# Design review: a minibinder for an electron transfer flavoprotein alpha subunit

The target is an electron transfer flavoprotein subunit alpha/FixB family protein from Betaproteobacteria, possibly a single domain of it. The site comprises its C-terminal strand, the preceding helix and a nearby loop.

Target sequence: MKHILVIAKHNQAEALRVAAGLTLLNDAVRVIVPGPLAQTPAVTEQTEVLDFAEVPCEELADAPAPAAVIATAILESQVLYVI

Starting binder, 94 residues: GGTKVIEVKHLATPEEAFEIVKQLLEKLKDDEEPDLILKFTIRVGNKLLIYEFEFTKEEVTIIVKDKNGKELKRETVKSVEELEEFFEKLAKNN

This is the structural model for those sequences.
Amino acid sequence: MKHILVIAKHNQAEALRVAAGLTLLNDAVRVIVPGPLAQTPAVTEQTEVLDFAEVPCEELADAPAPAAVIATAILESQVLYVI
Amino acid sequence: GGTKVIEVKHLATPEEAFEIVKQLLEKLKDDEEPDLILKFTIRVGNKLLIYEFEFTKEEVTIIVKDKNGKELKRETVKSVEELEEFFEKLAKNN
């Protein structure tokens, strides 16, 4: 089992879709969204998929120290996707 | 001891690699024995190269490898400024 971190930075819908697909293996997937989640059908559809799959998804738009949160998450992972 | 290896499977740009390495440097600055390798695959021209960033006490060793794992270049940086210069040269040589 690998710990996989997906950071949804540039293309939220694609990043979330990739995260959902990674759950099909026996790996622990978590998602960080540095900015606010877009309120588009494509993004909303993927967040619902992740909720059903119980994939942690943390939005950092209001976080006081987002860089520190991201760095800690990277250090807790073994595989990193920045999409 | 065992070195932790983190494999970065996707990046949009070399600037993003710099930001990640910089964030990790700041996170690890007080660590007495950081023993971490961060692996990136970065496009330089029409080639995909593997960049390994080995974090040790107060230094980052940068190793550039081809797709087969052959070491092409090795250098050590001791500051964020030197790290930034490395990435600026990488971006200009694309």

All structures and effects on binding described here come from computation, not experiment.

In the starting model, the binder's first strand pairs with the target's C-terminal strand, while its first helix meets the target's helix and loop. Each round mutates the baseline, the best design so far.

## The strand pairing and the adjacent loops

Round 1 changes binder histidine 10 to serine. The histidine lies against target Tyr81 and Ile83 and hydrogen-bonds to the Val82 backbone. The predicted interface is likely better than the baseline's, and Ser10 is carried forward. Serine keeps Tyr81 and a bond to the Val82 backbone, although the Ile83 contact goes, as does a salt bridge from binder Glu16 to target Lys9. A small residue may fit this loop more easily.

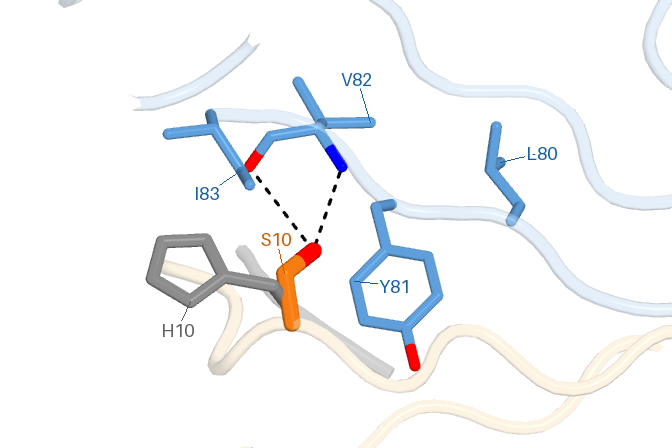
Histidine 10 to serine beside target Tyr81, Val82 and Ile83, with the old side chain gray, the new one orange and target residues blue. Only one of the repeated predictions is pictured each time, with dashes for its possible hydrogen bonds; the text counts only contacts that most of the models share.

Round 2 mutates binder valine 8, which rests on target Leu80, to threonine. The variant is predicted to bind much less strongly. The pose shifts, Thr8 meets target Val82 instead, and binder Glu7 loses its backbone pairing. A hydroxyl probably suits this nonpolar patch poorly.

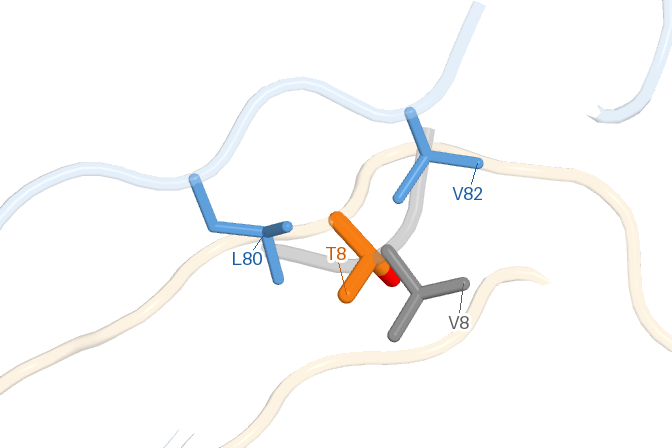
Valine 8 to threonine near target Leu80 and Val82, with the old binder laid onto the new pose.

Round 3 takes binder glutamate 16, hydrogen-bonded to target His10, to aspartate. Predicted affinity increases, and Asp16 joins the baseline. It keeps that bond, packs against His10 and forms a salt bridge with target Lys9. Binder Glu19 also pairs with that lysine, and binder Ile20 reaches target Ile74. The shorter acid may let the helix sit closer.

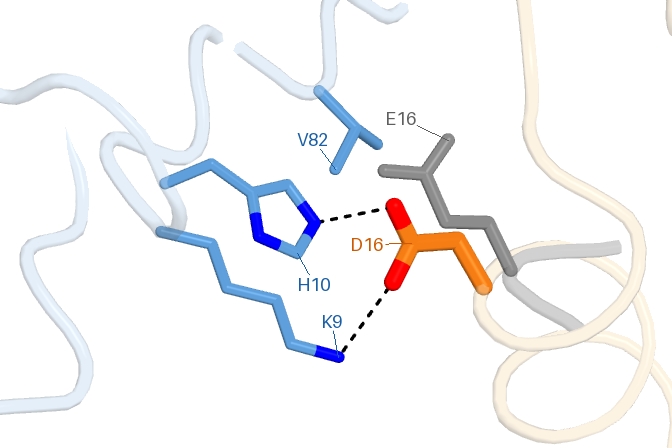
Glutamate 16 to aspartate, with target Lys9, His10 and Val82.

Round 4 combines three binder mutations: isoleucine 6 to arginine, aspartate 16 to methionine and lysine 27 to arginine. On the target, the old residues touch Ile74, the Lys9/His10 loop, and Ala71 and Thr72, respectively. The computed interface is likely far worse than the baseline's. No reliable pose emerges, so contacts cannot be read. A charge beside Ile74 and the loss of the acid are plausible causes, but neither is isolated.

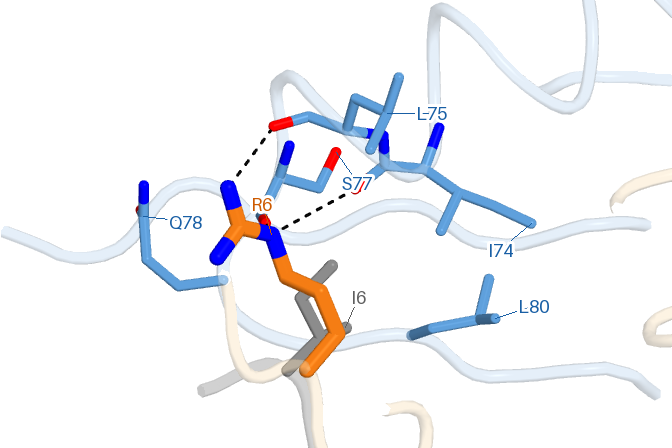
Isoleucine 6 to arginine, with target Ile74, Leu75 and Leu80.

Round 5 changes binder aspartate 16, the partner of target Lys9 and His10, to asparagine. Much weaker binding is expected. Asn16 keeps the His10 contacts but has no salt bridge, and binder Lys4 loses its bond to the target Leu75 backbone. Because the amide is nearly the same shape as the acid, the missing charge is the likely cause.

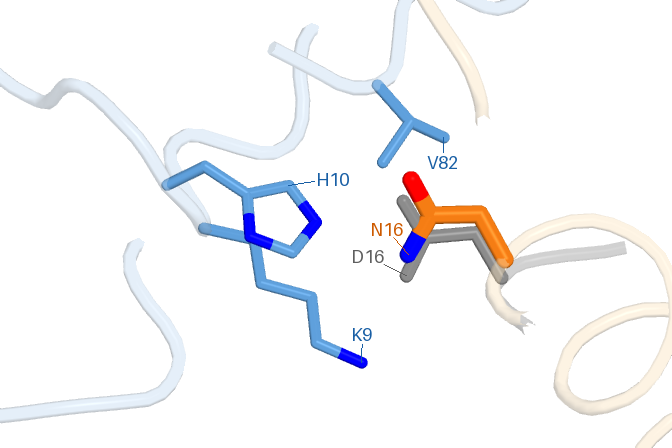
Aspartate 16 to asparagine beside target Lys9 and His10.

Round 6 mutates the same aspartate 16 to threonine, again facing target Lys9 and His10. Modelled affinity decreases relative to the baseline. Thr16 bonds to His10 and touches target Val82, but the salt bridge goes and binder Ile20 leaves target Ile74. Charge again seems to matter, though the contacts do not explain why threonine costs less than asparagine.

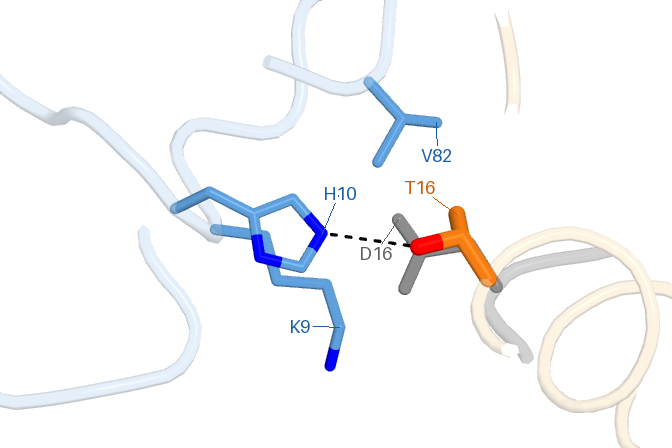
Aspartate 16 to threonine, with target Lys9, His10 and Val82.

## The target's helix face and strand edge

Round 7 shortens binder isoleucine 6, which packs against target Ile74, to valine. The predicted interface is about equal to the baseline's, so Ile6 stays. Valine only grazes target Ile74, Ser77, Gln78 and Leu80, while binder Leu36 gains contact with target Leu75, perhaps in compensation.

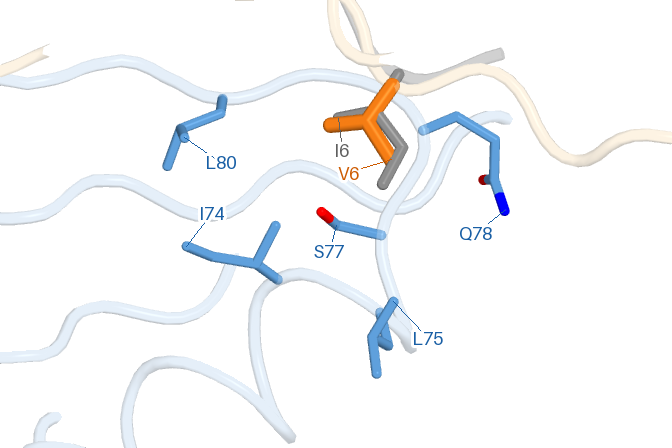
Isoleucine 6 to valine among target Ile74, Leu75, Ser77, Gln78 and Leu80.

Round 8 changes binder alanine 12, a loop residue with no consistent target contact, to valine. The variant is expected to bind about as strongly, and the baseline stands. Val12 reaches target Val82, while binder Lys27 loses its packing against target Ala71. The two effects may cancel.

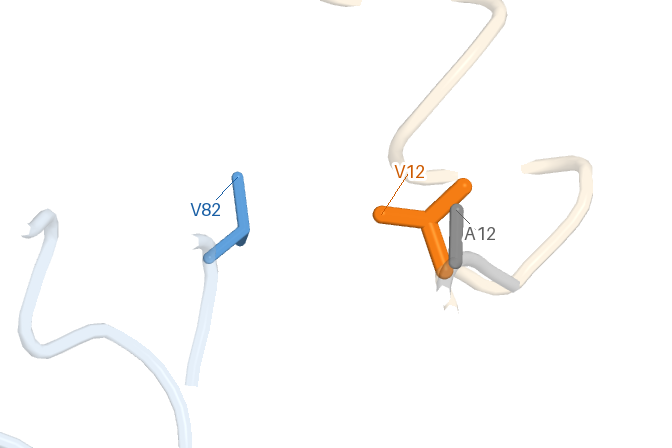
Alanine 12 to valine next to target Val82.

Round 9 mutates binder glutamate 7, whose backbone pairs with target Gln78 and Leu80, to tyrosine. Computed affinity falls sharply. The pairing survives and binder Asp16 adds a contact with target Val82, so the contacts leave this loss unexplained.

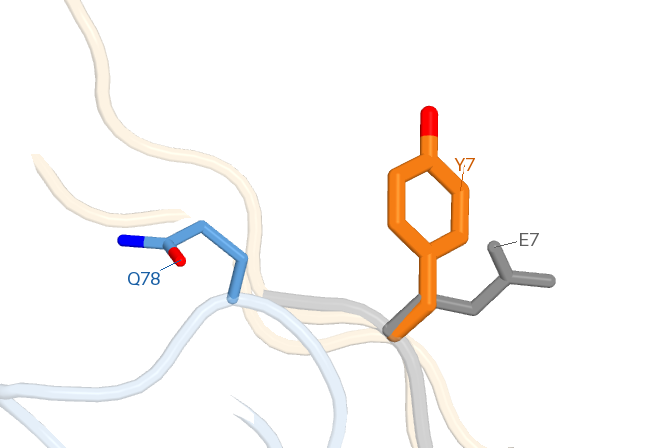
Glutamate 7 to tyrosine beside target Gln78.

Round 10 takes binder leucine 24 to glutamate. From the first helix, the leucine covers target Ala71, Ile74 and Leu75. The modelled interface is likely far worse than the baseline's. Glutamate touches the same residues, but they offer its charge no partner, so it probably pays heavily for shedding water.

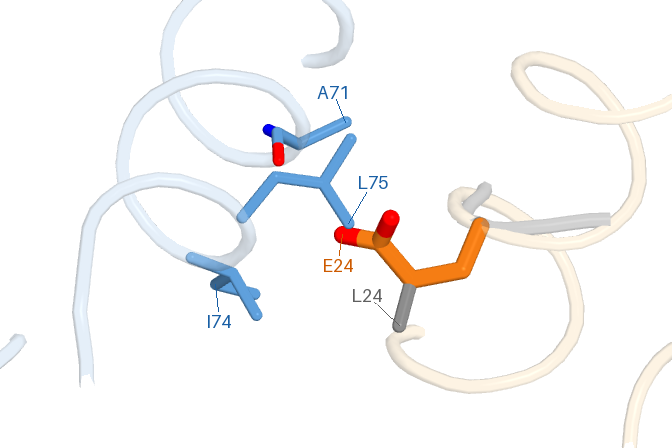
Leucine 24 to glutamate against target Ala71, Ile74 and Leu75.

Round 11 changes binder isoleucine 6, in contact with target Ile74, to lysine. The variant is predicted to bind far more weakly. Lys6 lies along target Ile74 and Leu75 and hydrogen-bonds to their backbone and that of Ser77, while binder Lys4 loses its bonds to Leu75 and Ser77. The new lysine appears to displace an existing partner while bringing charge into a nonpolar spot.

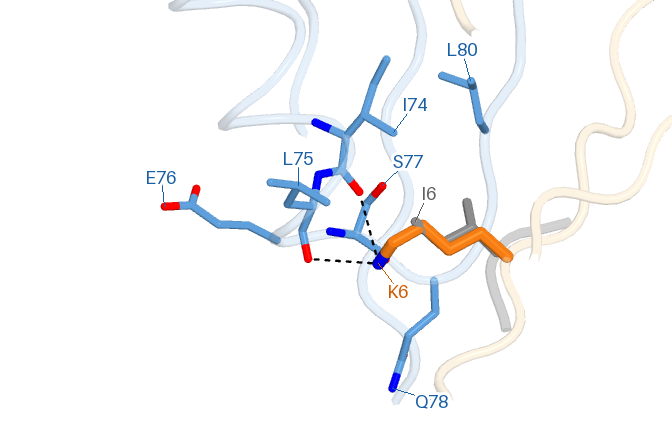
Isoleucine 6 to lysine, with target Ile74, Leu75 and Ser77.

Round 12 mutates binder serine 10 to phenylalanine. The serine touches target Tyr81 and bonds to the Val82 backbone. Predicted affinity drops below the baseline's. Phe10 contacts target Tyr81, Val82 and Ile83 and pairs with the Val82 backbone, and binder Leu11 and Ala12 also reach the target. Both ring-bearing residues tried here trail serine, which suggests that bulk carries a cost the added contacts do not repay.

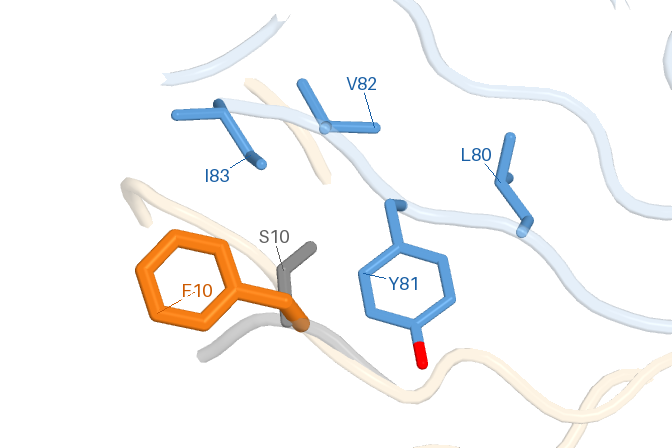
Serine 10 to phenylalanine beside target Tyr81, Val82 and Ile83.

## Target Leu80 and its surroundings

Round 13 changes binder isoleucine 6 to valine, valine 8 to alanine and glutamine 23 to alanine. The old residues touch target Ile74, Leu80 and Ala67, respectively. The computed interface is likely better, and all three mutations enter the baseline. Each smaller residue keeps its partner, and binder Asp16, Leu36 and Phe40 now reach target Val82, Leu75 and Leu80, respectively. Less bulk may let the binder's second strand approach. No single mutation can take the credit, and Val6 alone is neutral in round 7.

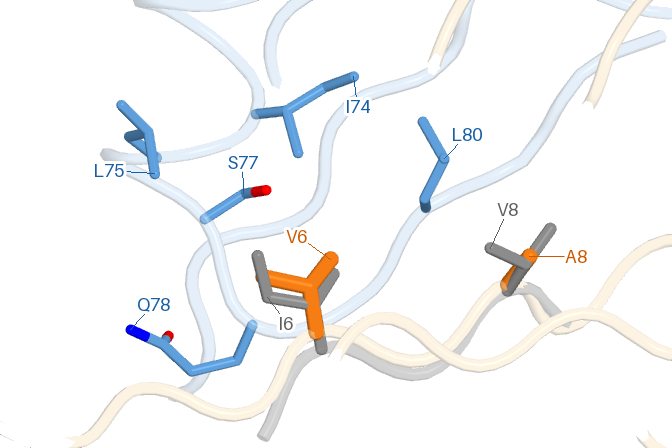
Isoleucine 6 to valine and valine 8 to alanine, with target Ile74, Leu75 and Leu80.

Round 14 mutates binder lysine 9 to alanine. The lysine lies across target Val79 and Tyr81, and its backbone pairs with Leu80. Binding is expected to be about as strong, and the baseline keeps lysine. Alanine gives up Val79 but retains Tyr81 and the pairing, so the long side chain seems to add little.

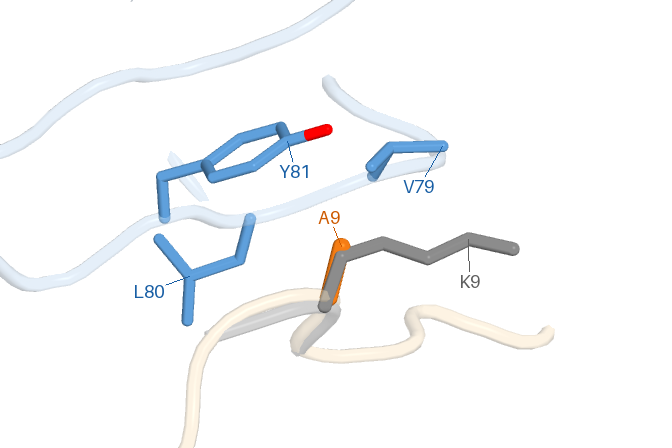
Binder lysine 9 to alanine near target Val79, Leu80 and Tyr81.

Round 15 takes binder lysine 9, with those same partners, to glutamine. Modelled affinity roughly matches the baseline, which is unchanged. Gln9 preserves both the packing and the backbone bond, suggesting that positive charge is unnecessary here.

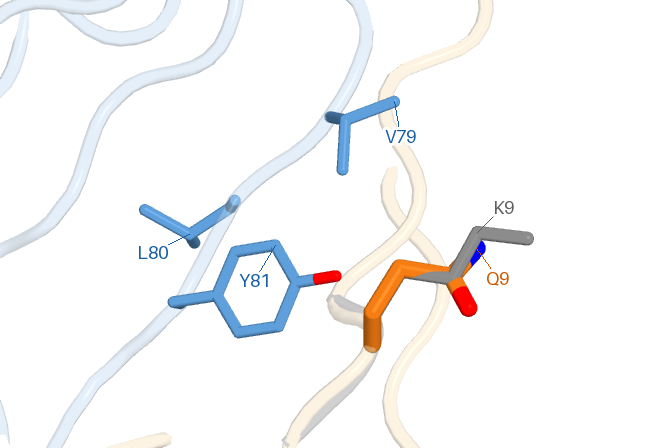
Binder lysine 9 to glutamine near target Val79, Leu80 and Tyr81.

Round 16 returns binder aspartate 16, now touching target Lys9, His10 and Val82, to glutamate. The predicted interface is likely worse than the baseline's. Glu16 holds on to His10 but loses the salt bridge and Val82. As in round 3, the longer side chain seems to place its charge less well.

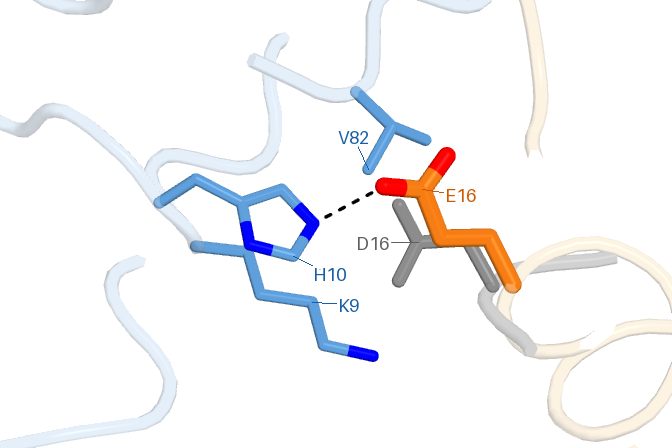
Aspartate 16 to glutamate, with target Lys9, His10 and Val82.

Round 17 changes binder lysine 4 to leucine, alanine 8 to phenylalanine and lysine 9 to methionine. Lys4 touches target Leu75 and bonds to the Ser77 backbone, Ala8 sits on target Leu80, and Lys9 spans target Val79 and Tyr81. The variant is predicted to bind much less strongly. Leu4 loses the hydrogen bond, Phe8 adds target Val82 and Met9 keeps the lysine's contacts. Binder Ser10, Asp16 and Phe40 all lose their packing against the target strand. The ring at position 8 may wedge the surfaces apart, but its effect is not isolated.

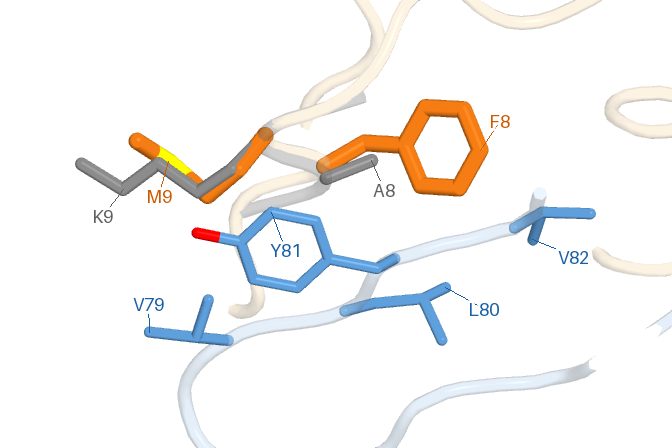
Binder lysine 9 to methionine and alanine 8 to phenylalanine along target Val79 to Val82.

Round 18 mutates binder alanine 8 to glutamate, glutamate 19 to proline and leucine 36 to tyrosine. Their target partners are Leu80, Lys9 and Leu75, respectively. Computed affinity decreases greatly. Glu8 and Tyr36 keep those contacts, while Pro19 loses the salt bridge and any consistent contact. Charge against Leu80, proline within a helix and the larger ring could each contribute.

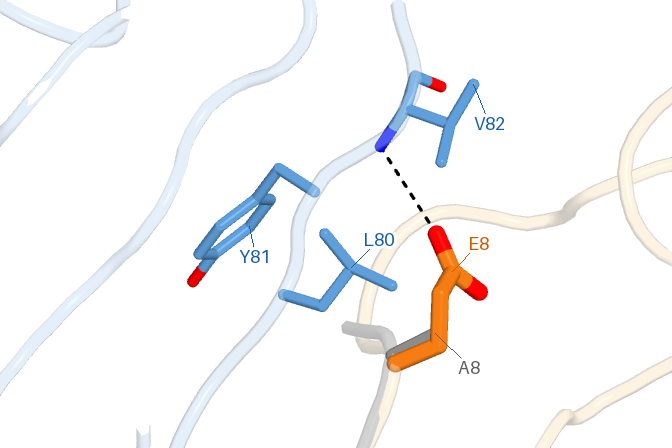
Alanine 8 to glutamate beside target Leu80, Tyr81 and Val82.

## The whole interface

The best design is the baseline from round 13. It carries Val6, Ala8, Ser10, Asp16 and Ala23, has a confidently modelled interface, and is predicted to bind far better than the starting design.

Final binder: GGTKVVEAKSLATPEDAFEIVKALLEKLKDDEEPDLILKFTIRVGNKLLIYEFEFTKEEVTIIVKDKNGKELKRETVKSVEELEEFFEKLAKNN

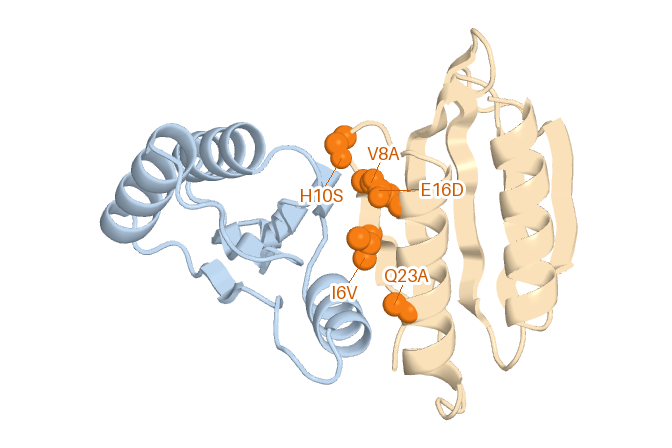
The final complex, with the target pale blue, the binder pale orange and side chains that differ from the start as orange spheres.

The predictions favor a binder that pairs its backbone with target Gln78 and Leu80 through positions 7 and 9. Position 9 accepts lysine, glutamine or alanine, whereas position 7 strongly prefers glutamate to tyrosine. Serine at position 10 does better than either ring tried, and the best design retains Lys4 to bond with the target Ser77 backbone.

Over target Ala71, Ile74, Leu75 and Leu80, the predictions favor nonpolar side chains: leucine at binder position 24, valine or isoleucine at 6, and alanine or valine at 8. The compact set of Val6, Ala8 and Ala23 does best, with binder Leu36 and Phe40 joining the packing. At target Lys9 and His10, the preferred partner is a short acid, Asp16, with binder Glu19 nearby.

The changes to avoid are charge at binder positions 6 and 24, a polar residue or probably a bulky one at 8, and a neutral residue at 16. Extra contacts alone do not reliably improve predicted binding at this site.